# Mutating a minibinder against the toxin RelE

The target is the addiction module toxin RelE from Planctomycetaceae.

Target sequence: MAQNAEGQSEGDETGESDGADGLVVKLHPFAIKEATKKLKNRGKRKHLLDLVDRLKHFGDQRELHDLRIQKVGSFYALKLKGGLLGKINLRIYFAHLLDRNEIVVLKVYKKEEENQIPRHIVLTVENRLEEYLEESALEQLIFDNEKEKGI

Starting binder: MLSREEKIKELEKYIEEAGEALRSAKEYGEGEEEFKETVEKILELVPPQHRERARRQFKKHLDWFVKDGTEEGLEMALEEFFLSVSRRFQ

The two are predicted to dock like this:
Amino acid sequence: MAQNAEGQSEGDETGESDGADGLVVKLHPFAIKEATKKLKNRGKRKHLLDLVDRLKHFGDQRELHDLRIQKVGSFYALKLKGGLLGKINLRIYFAHLLDRNEIVVLKVYKKEEENQIPRHIVLTVENRLEEYLEESALEQLIFDNEKEKGI
Amino acid sequence: MLSREEKIKELEKYIEEAGEALRSAKEYGEGEEEFKETVEKILELVPPQHRERARRQFKKHLDWFVKDGTEEGLEMALEEFFLSVSRRFQ
């Protein structure tokens, strides 16, 4: 008597979203440090990262209709207030790099005053963007000769 | 050839000098030339391929601080400059 005990796994080759339609989301090292410093709670940091990951759908209002995103010159501000973050009021500054199919998160700022973005914050974000473009161009060339995987 | 520790000490000195020059420019209308000279010394610690971007950013901060800047914003900017430059030291 031969009894086959096989686990029939079916239709699971898409268990992981391939992200085929999404932008690549990367974070500037200083933005990572800021998020860690401003959000001591691991659950809140994970929630922030999940929201940032949703930016892979930037430009698709159906995916991001509940997010408050403001254009600020050459970059954008994602405004996070209340909800899962409680009383914490954050601004996530990011750029959309069309020619690279990328979103780069450049700064995490715990709010001060509202309404207007302080000029020195704009200057900082612009500097980090220019720095990222200089460095990532070189790193991309080197990386293309090896593997992949970002953060 | 400076060691990493020596580069850090020089950078700390020049960042402090740049901040004082910016404060003098805002308060007394004097110090812009000192600021520019100090920036060029900082840029010697910056890899050549990054110097023009860094120079532009220093100039933008001079213009901003003199016109509309705050001490708190200046302190944040100086810390940002220090970290941005020093993270490349070997």

All structures and changes in binding described here come from computation, not from laboratory measurement.

Mutant 1. For H50N/R53K/K60Y, the prediction is a large loss of affinity. In helix 3 of the starting binder, H50 hydrogen-bonds to target E134, while R53 forms a salt bridge with it and lies against target E130 and E131. The shorter asparagine and lysine may reach these glutamates poorly, and tyrosine adds bulk where K60 only grazes the target. The mutant has no reliable pose, so the cause is uncertain. The starting design remains the running best.

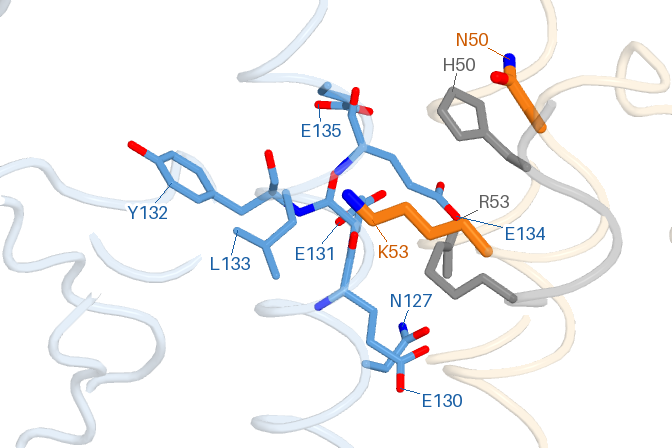
R53K and H50N overlaid on the earlier pose near target E130, E131 and E134, with old side chains gray, new ones orange and target residues blue. Dashes in these pictures mark polar contacts in a single prediction; the description keeps to bonds found in a majority of the models.

Mutant 2. K60W/E80L/L83A is predicted to fall far behind the running best. In binder helix 4, E80 forms a salt bridge with target R128 and rests on target F30 and T124, while L83 also lies against F30. Leucine cannot pair with arginine, alanine offers little surface to an aromatic ring, and tryptophan may crowd position 60. Any of these could contribute, and the model settles on no trustworthy pose.

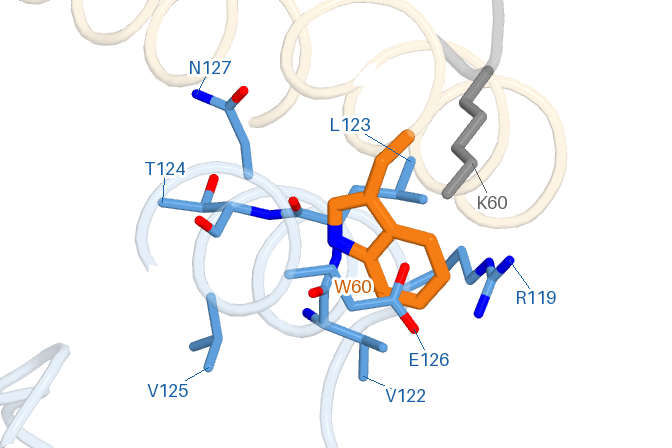
K60W overlaid on the earlier pose near target L123, E126 and N127.

Mutant 3. With R56W/E80L, the computed strength of binding shrinks sharply. Both mutations replace a charged binder residue with a hydrophobic one, ruling out the salt bridges from R56 to target E130 and from E80 to target R128. Leaving those target charges without their partners is a plausible cost, although the complex is too uncertain to show what the new side chains do.

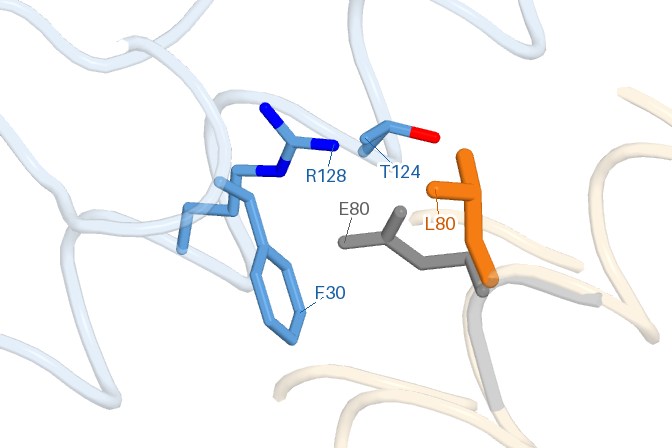
E80L overlaid on the earlier pose near target F30, T124 and R128.

Mutant 4. Given R56Y alone, the binder is expected to bind less strongly. The tyrosine in helix 3 only brushes target E130, where arginine made a salt bridge. Binder R53 picks up a bridge to E130, but binder H50 loses its hydrogen bond to target E134. The cost may therefore come from this wider rearrangement as well as from the missing charge.

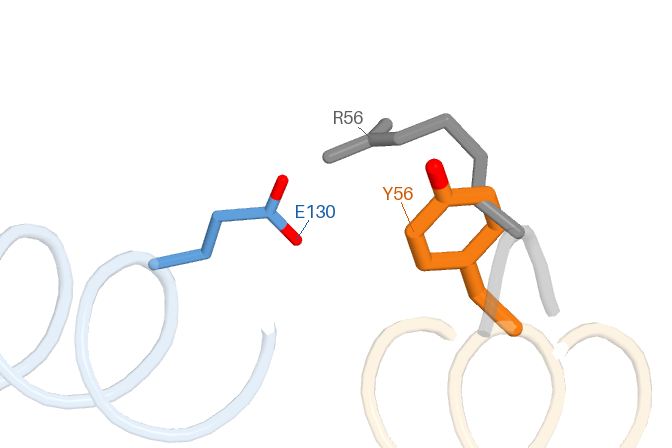
R56Y beside target E130.

Mutant 5. Carrying R88Q, the binder forms a stronger predicted interaction than the running best. At the end of helix 4, a salt bridge with target E135 becomes a hydrogen bond, and binder Q57 gains a hydrogen bond to target E130. Binder R87 already pairs with E135, so a neutral polar neighbor may serve better than another positive charge. R88Q is carried forward.

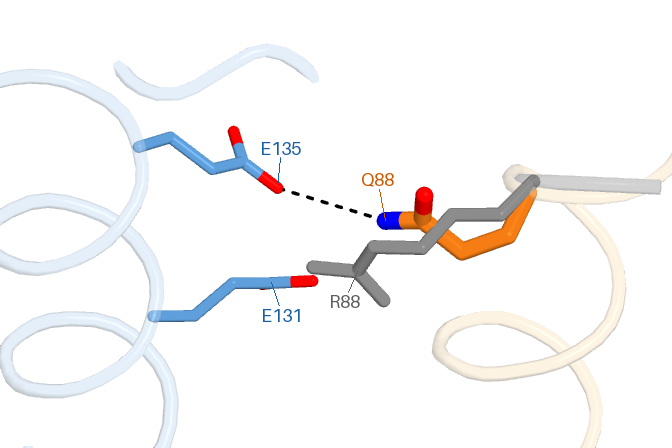
R88Q beside target E131 and E135.

Mutant 6. For K60E/E80S, the model forecasts a steep drop in affinity. In the running best, binder K60 now makes salt bridges with target E126 and E130 and a hydrogen bond to target N127. Glutamate there would face like charges, while a short, neutral serine at 80 cannot keep the bridge to target R128. Both look unfavorable, but no dependable pose emerges.

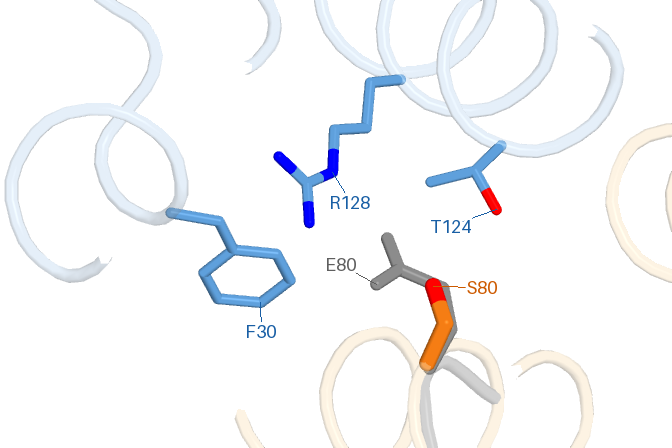
E80S overlaid on the earlier pose near target F30, T124 and R128.

Mutant 7. A54F/L83M is a predicted improvement on the running best. Binder position 54, in helix 3, makes no lasting target contact as either residue, and flexible M83 lies against target F30 as leucine did. Elsewhere, binder K60 settles against target L123, a hydrogen bond to target E131 passes from binder S84 to Q88, and binder H50 loses its packing on target E134. These shifts do not clearly explain the gain or single out either mutation. Both are carried forward.

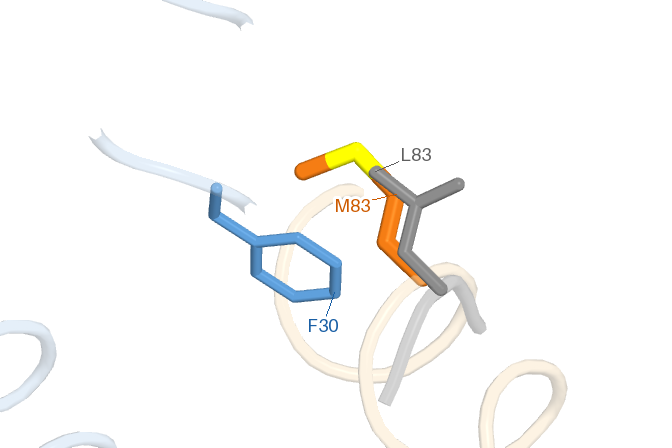
L83M beside target F30.

Mutant 8. With S84A, the modelled strength of binding stays about the same. By now this helix 4 serine only skims target F30 and E131, and alanine keeps just the faint touch on F30. The hydroxyl appears dispensable, which fits its having already lost its hydrogen bond. The running best keeps S84.

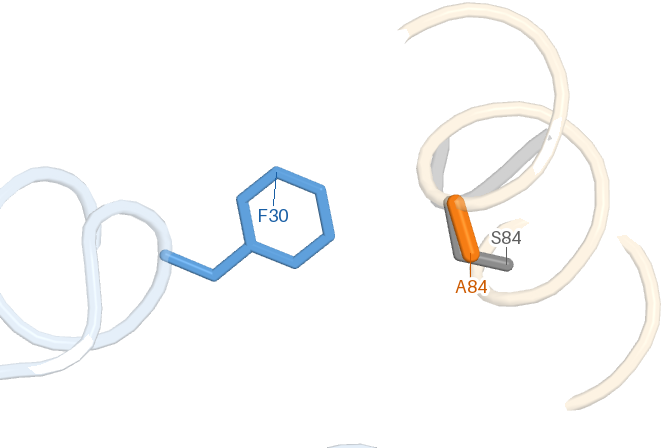
S84A beside target F30.

Mutant 9. Mutated to carry Q49Y/E72K/M76E, the binder is expected to bind more strongly. In helix 3, Y49 lays its broad ring against target E134 and L138, which glutamine hardly reached. In helix 4, K72 makes a salt bridge with E112 in a target loop, where glutamate had no steady contact. E76 keeps methionine's packing on target H120 and adds a hydrogen bond to it. Binder H50 regains its packing on E134, while binder K60 leaves target L123. Each mutation adds a plausible contact, so the credit cannot be divided. All three are carried forward.

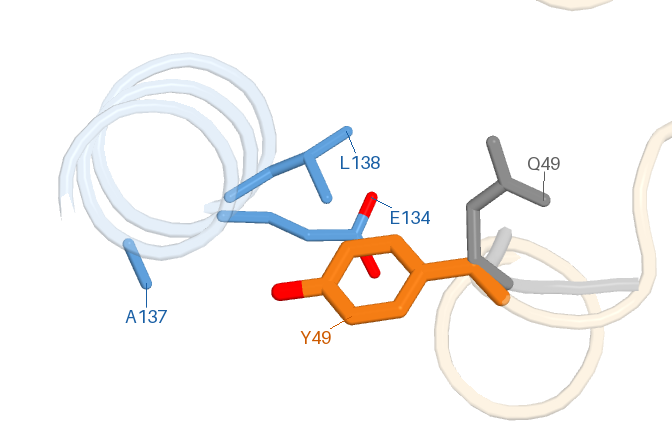
Q49Y beside target E134, A137 and L138.

Mutant 10. Carrying H50F/E76K, the binder forms a predicted interaction that roughly matches the running best. F50 gives up the hydrogen bond to target E134 but packs against both E134 and L138. K76 still leans on target H120, without a hydrogen bond. Added packing may offset the polar losses, or those bonds may matter little. Neither mutation is kept.

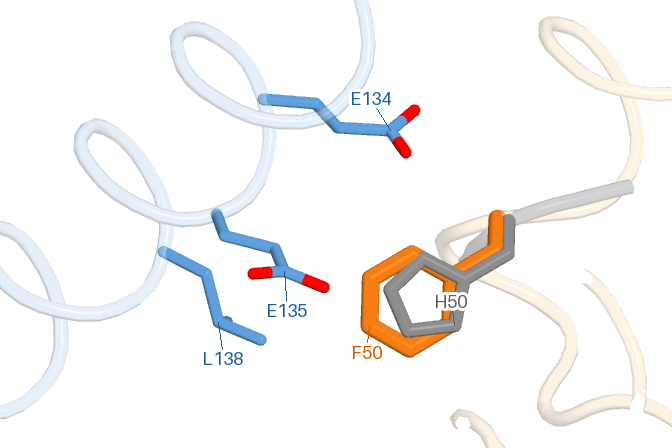
H50F beside target E134, E135 and L138.

Mutant 11. For R56Y/R87K, the prediction is essentially no change in affinity. Y56 again forfeits the salt bridge to target E130. In helix 4, K87 keeps arginine's contact with target F30 and its bridge to target E131, but not the bridge to E135. Since R56Y was costly in mutant 4, its effect seems to depend on the surrounding sequence. The running best is unchanged.

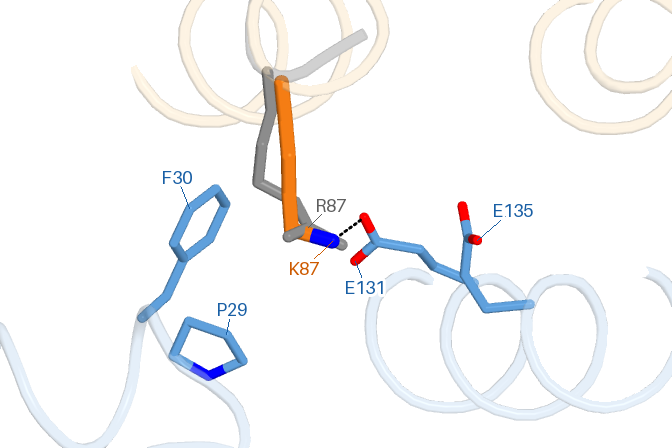
R87K beside target F30, E131 and E135.

Mutant 12. R87Y is computed to be about level with the running best. The tyrosine still rests against target F30, but the salt bridges to target E131 and E135 disappear. Arginine, lysine and tyrosine all offer F30 a sizeable nonpolar surface, which suggests that covering this ring may count for more here than charge does. R87 stays.

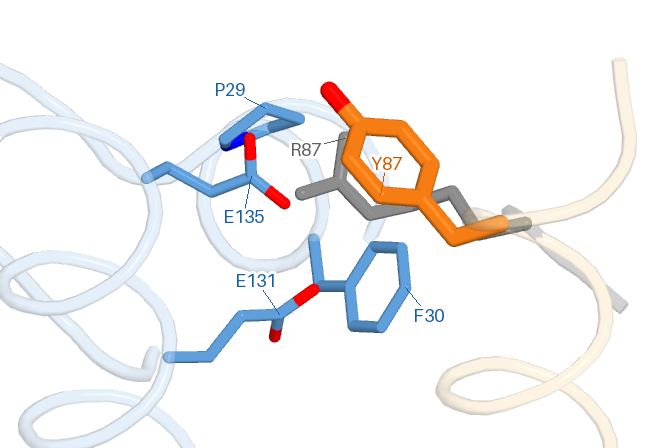
R87Y beside target F30, E131 and E135.

Mutant 13. With W64R/E76L, the predicted strength of binding falls a long way. W64, in binder helix 3, spreads its ring over target R119, H120 and L123. Arginine retains only L123 and brings positive charge to the neighborhood of R119. L76 touches target H120 without hydrogen-bonding to it. Other binder contacts go too, including Q57's hydrogen bond to target E130 and K60's bridge to target E126. Mutant 10 tolerated losing the hydrogen bond at 76, so W64R is the likelier cause, though it is not tested alone.

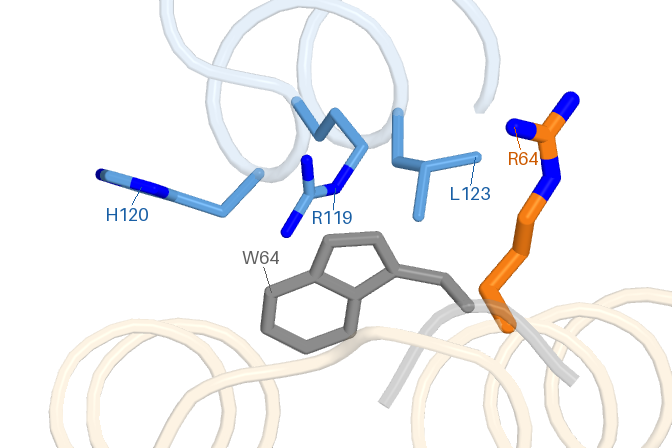
W64R beside target R119, H120 and L123.

Mutant 14. Given K60E/E80L, the binder is expected to bind much less strongly. E60 loses lysine's salt bridges and hydrogen bond and sits close to the like-charged target E130. L80 still packs against target T124 but cannot pair with target R128. New packing by binder A77 on target H120, and by binder R87 on target E131, apparently falls short of making up for the mismatched charges. The mutations are dropped.

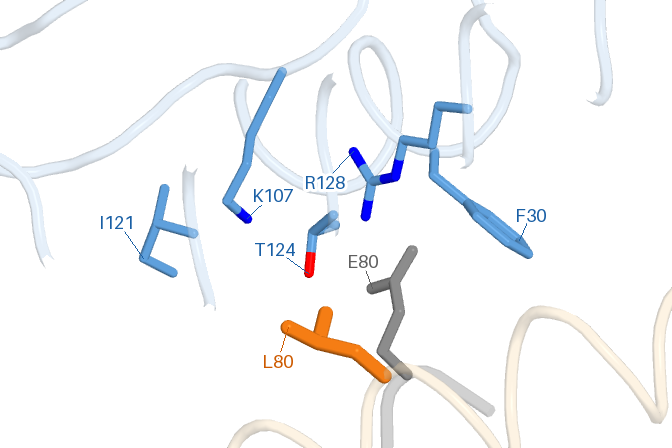
E80L beside target F30, T124 and R128.

Mutant 15. Carrying Q57Y/K60F/E80Q, the binder forms a far weaker modelled interaction than the running best. In helix 3, Q57 hydrogen-bonds to target E130 and the backbone of target N127, whereas Y57 merely packs against N127 and L123. F60 likewise trades polar bonds for contact with L123, which binder W64 no longer covers. Q80 reduces the bridge with target R128 to a hydrogen bond, and binder Q88 loses its bond to target E135. Aromatic bulk seems a poor substitute for this polar network, though E80Q may share the blame.

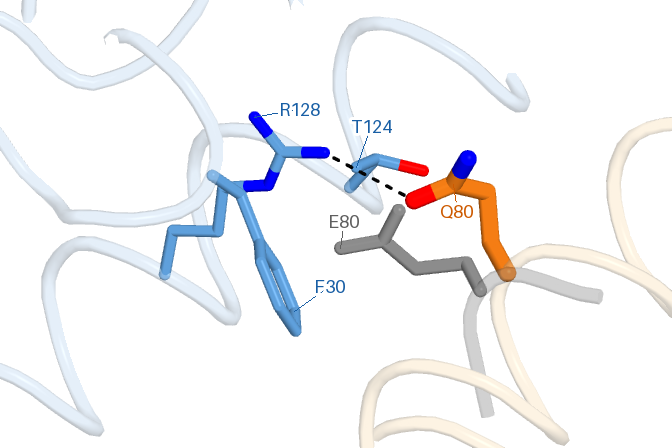
E80Q beside target F30, T124 and R128.

Mutant 16. For E76I/E80M/R87I, a large loss of affinity is predicted. These helix 4 mutations put hydrophobic side chains opposite target H120, R128, E131 and E135, and no credible pose results. Other substitutions at 76 and 87 were tolerated, which casts suspicion on E80M. However, isoleucine's branching near the backbone could also disturb the helix or its fit.

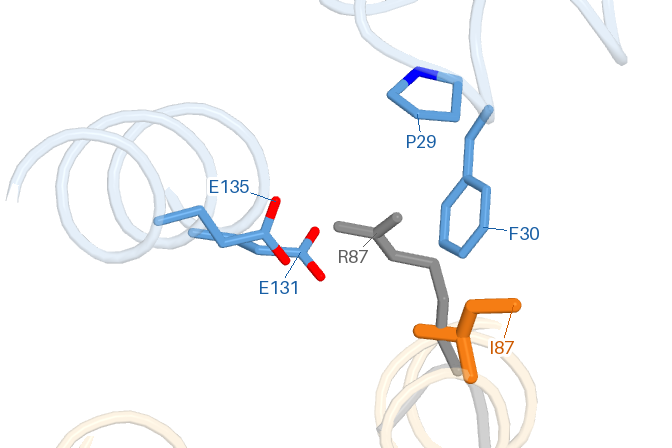
R87I overlaid on the earlier pose near target F30, E131 and E135.

Mutant 17. R56L brings no appreciable predicted change from the running best. Leucine makes no persistent target contact, so the bridge to target E130 goes, as does binder K60's bridge to target E126. In the running best, binder R53, Q57 and K60 also engage E130, which may make R56 redundant at this stage. The mutation is not kept.

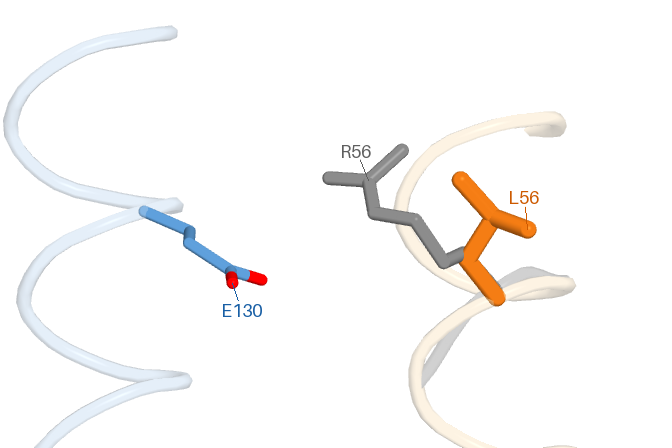
R56L beside target E130.

Mutant 18. With Q57E/E80Q/S84T, the computed strength of binding drops markedly. E57 still hydrogen-bonds to target N127, but loses the bonds to its backbone and to target E130, and adds negative charge beside an acidic patch. Binder K60 moves against target L123, giving up its links to target E126 and N127. Q80 again offers target R128 only a hydrogen bond, while T84, like serine, is at the fringe of the contact. The charge changes at 57 and 80 are the likelier causes.

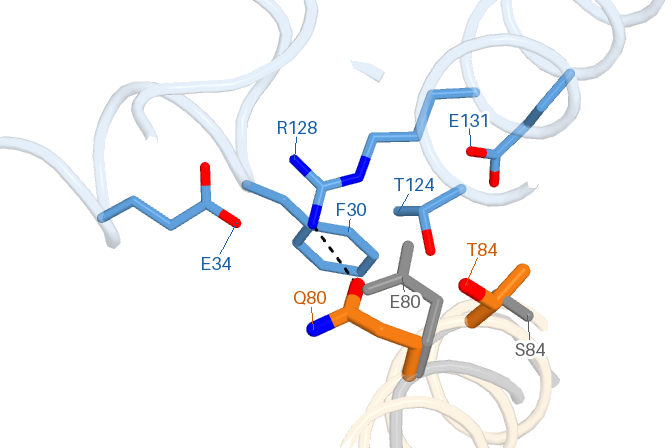
E80Q and S84T beside target F30, T124, R128 and E131.

The best design overall is mutant 9, which differs from the start by Q49Y/A54F/E72K/M76E/L83M/R88Q. It is predicted to bind far better than the starting binder, and its modelled interface is confident.

Final binder: MLSREEKIKELEKYIEEAGEALRSAKEYGEGEEEFKETVEKILELVPPYHRERFRRQFKKHLDWFVKDGTEKGLEEALEEFFMSVSRQFQ

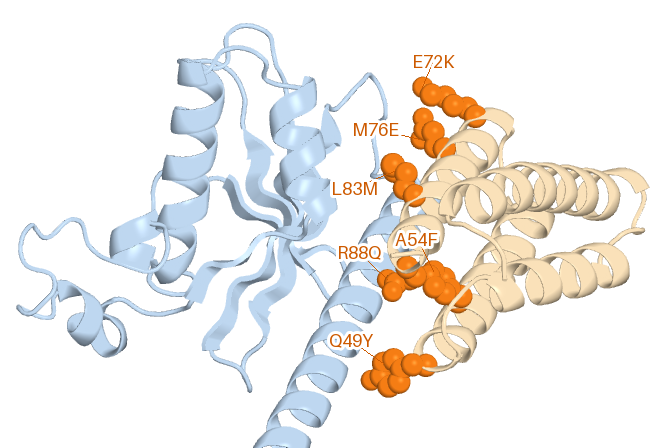
The whole final complex, with the target pale blue, the binder pale orange and side chains that differ from the start as orange spheres.

The predictions favor a binder whose helices 3 and 4 match the target's charges and cover its nonpolar patches. In helix 3, they favor positive R53 and K60 and neutral, hydrogen-bonding Q57 along target E126, N127, E130 and E134. These are flanked by the large aromatic W64 over target R119, H120 and L123, and by Y49 against target E134 and L138. In helix 4, they favor a negative charge at 80 facing target R128, nonpolar surface at 83 and 87 against target F30, and neutral, polar Q88 at target E135. K72 opposite target E112, E76 at target H120, and F54 belong to predicted gains, but their separate contributions are unknown. Binder positions 50, 56, 76, 84 and 87 tolerate some change in the later designs.

The predictions argue against acidic or aromatic residues at binder positions 57 and 60, against trading W64 for arginine, and most consistently against neutralizing E80. Every mutant that replaces E80, even with the similarly shaped glutamine, is predicted to bind far worse. Each of these warnings rests on mutants with several mutations, so it is an inference from the pattern rather than an isolated effect.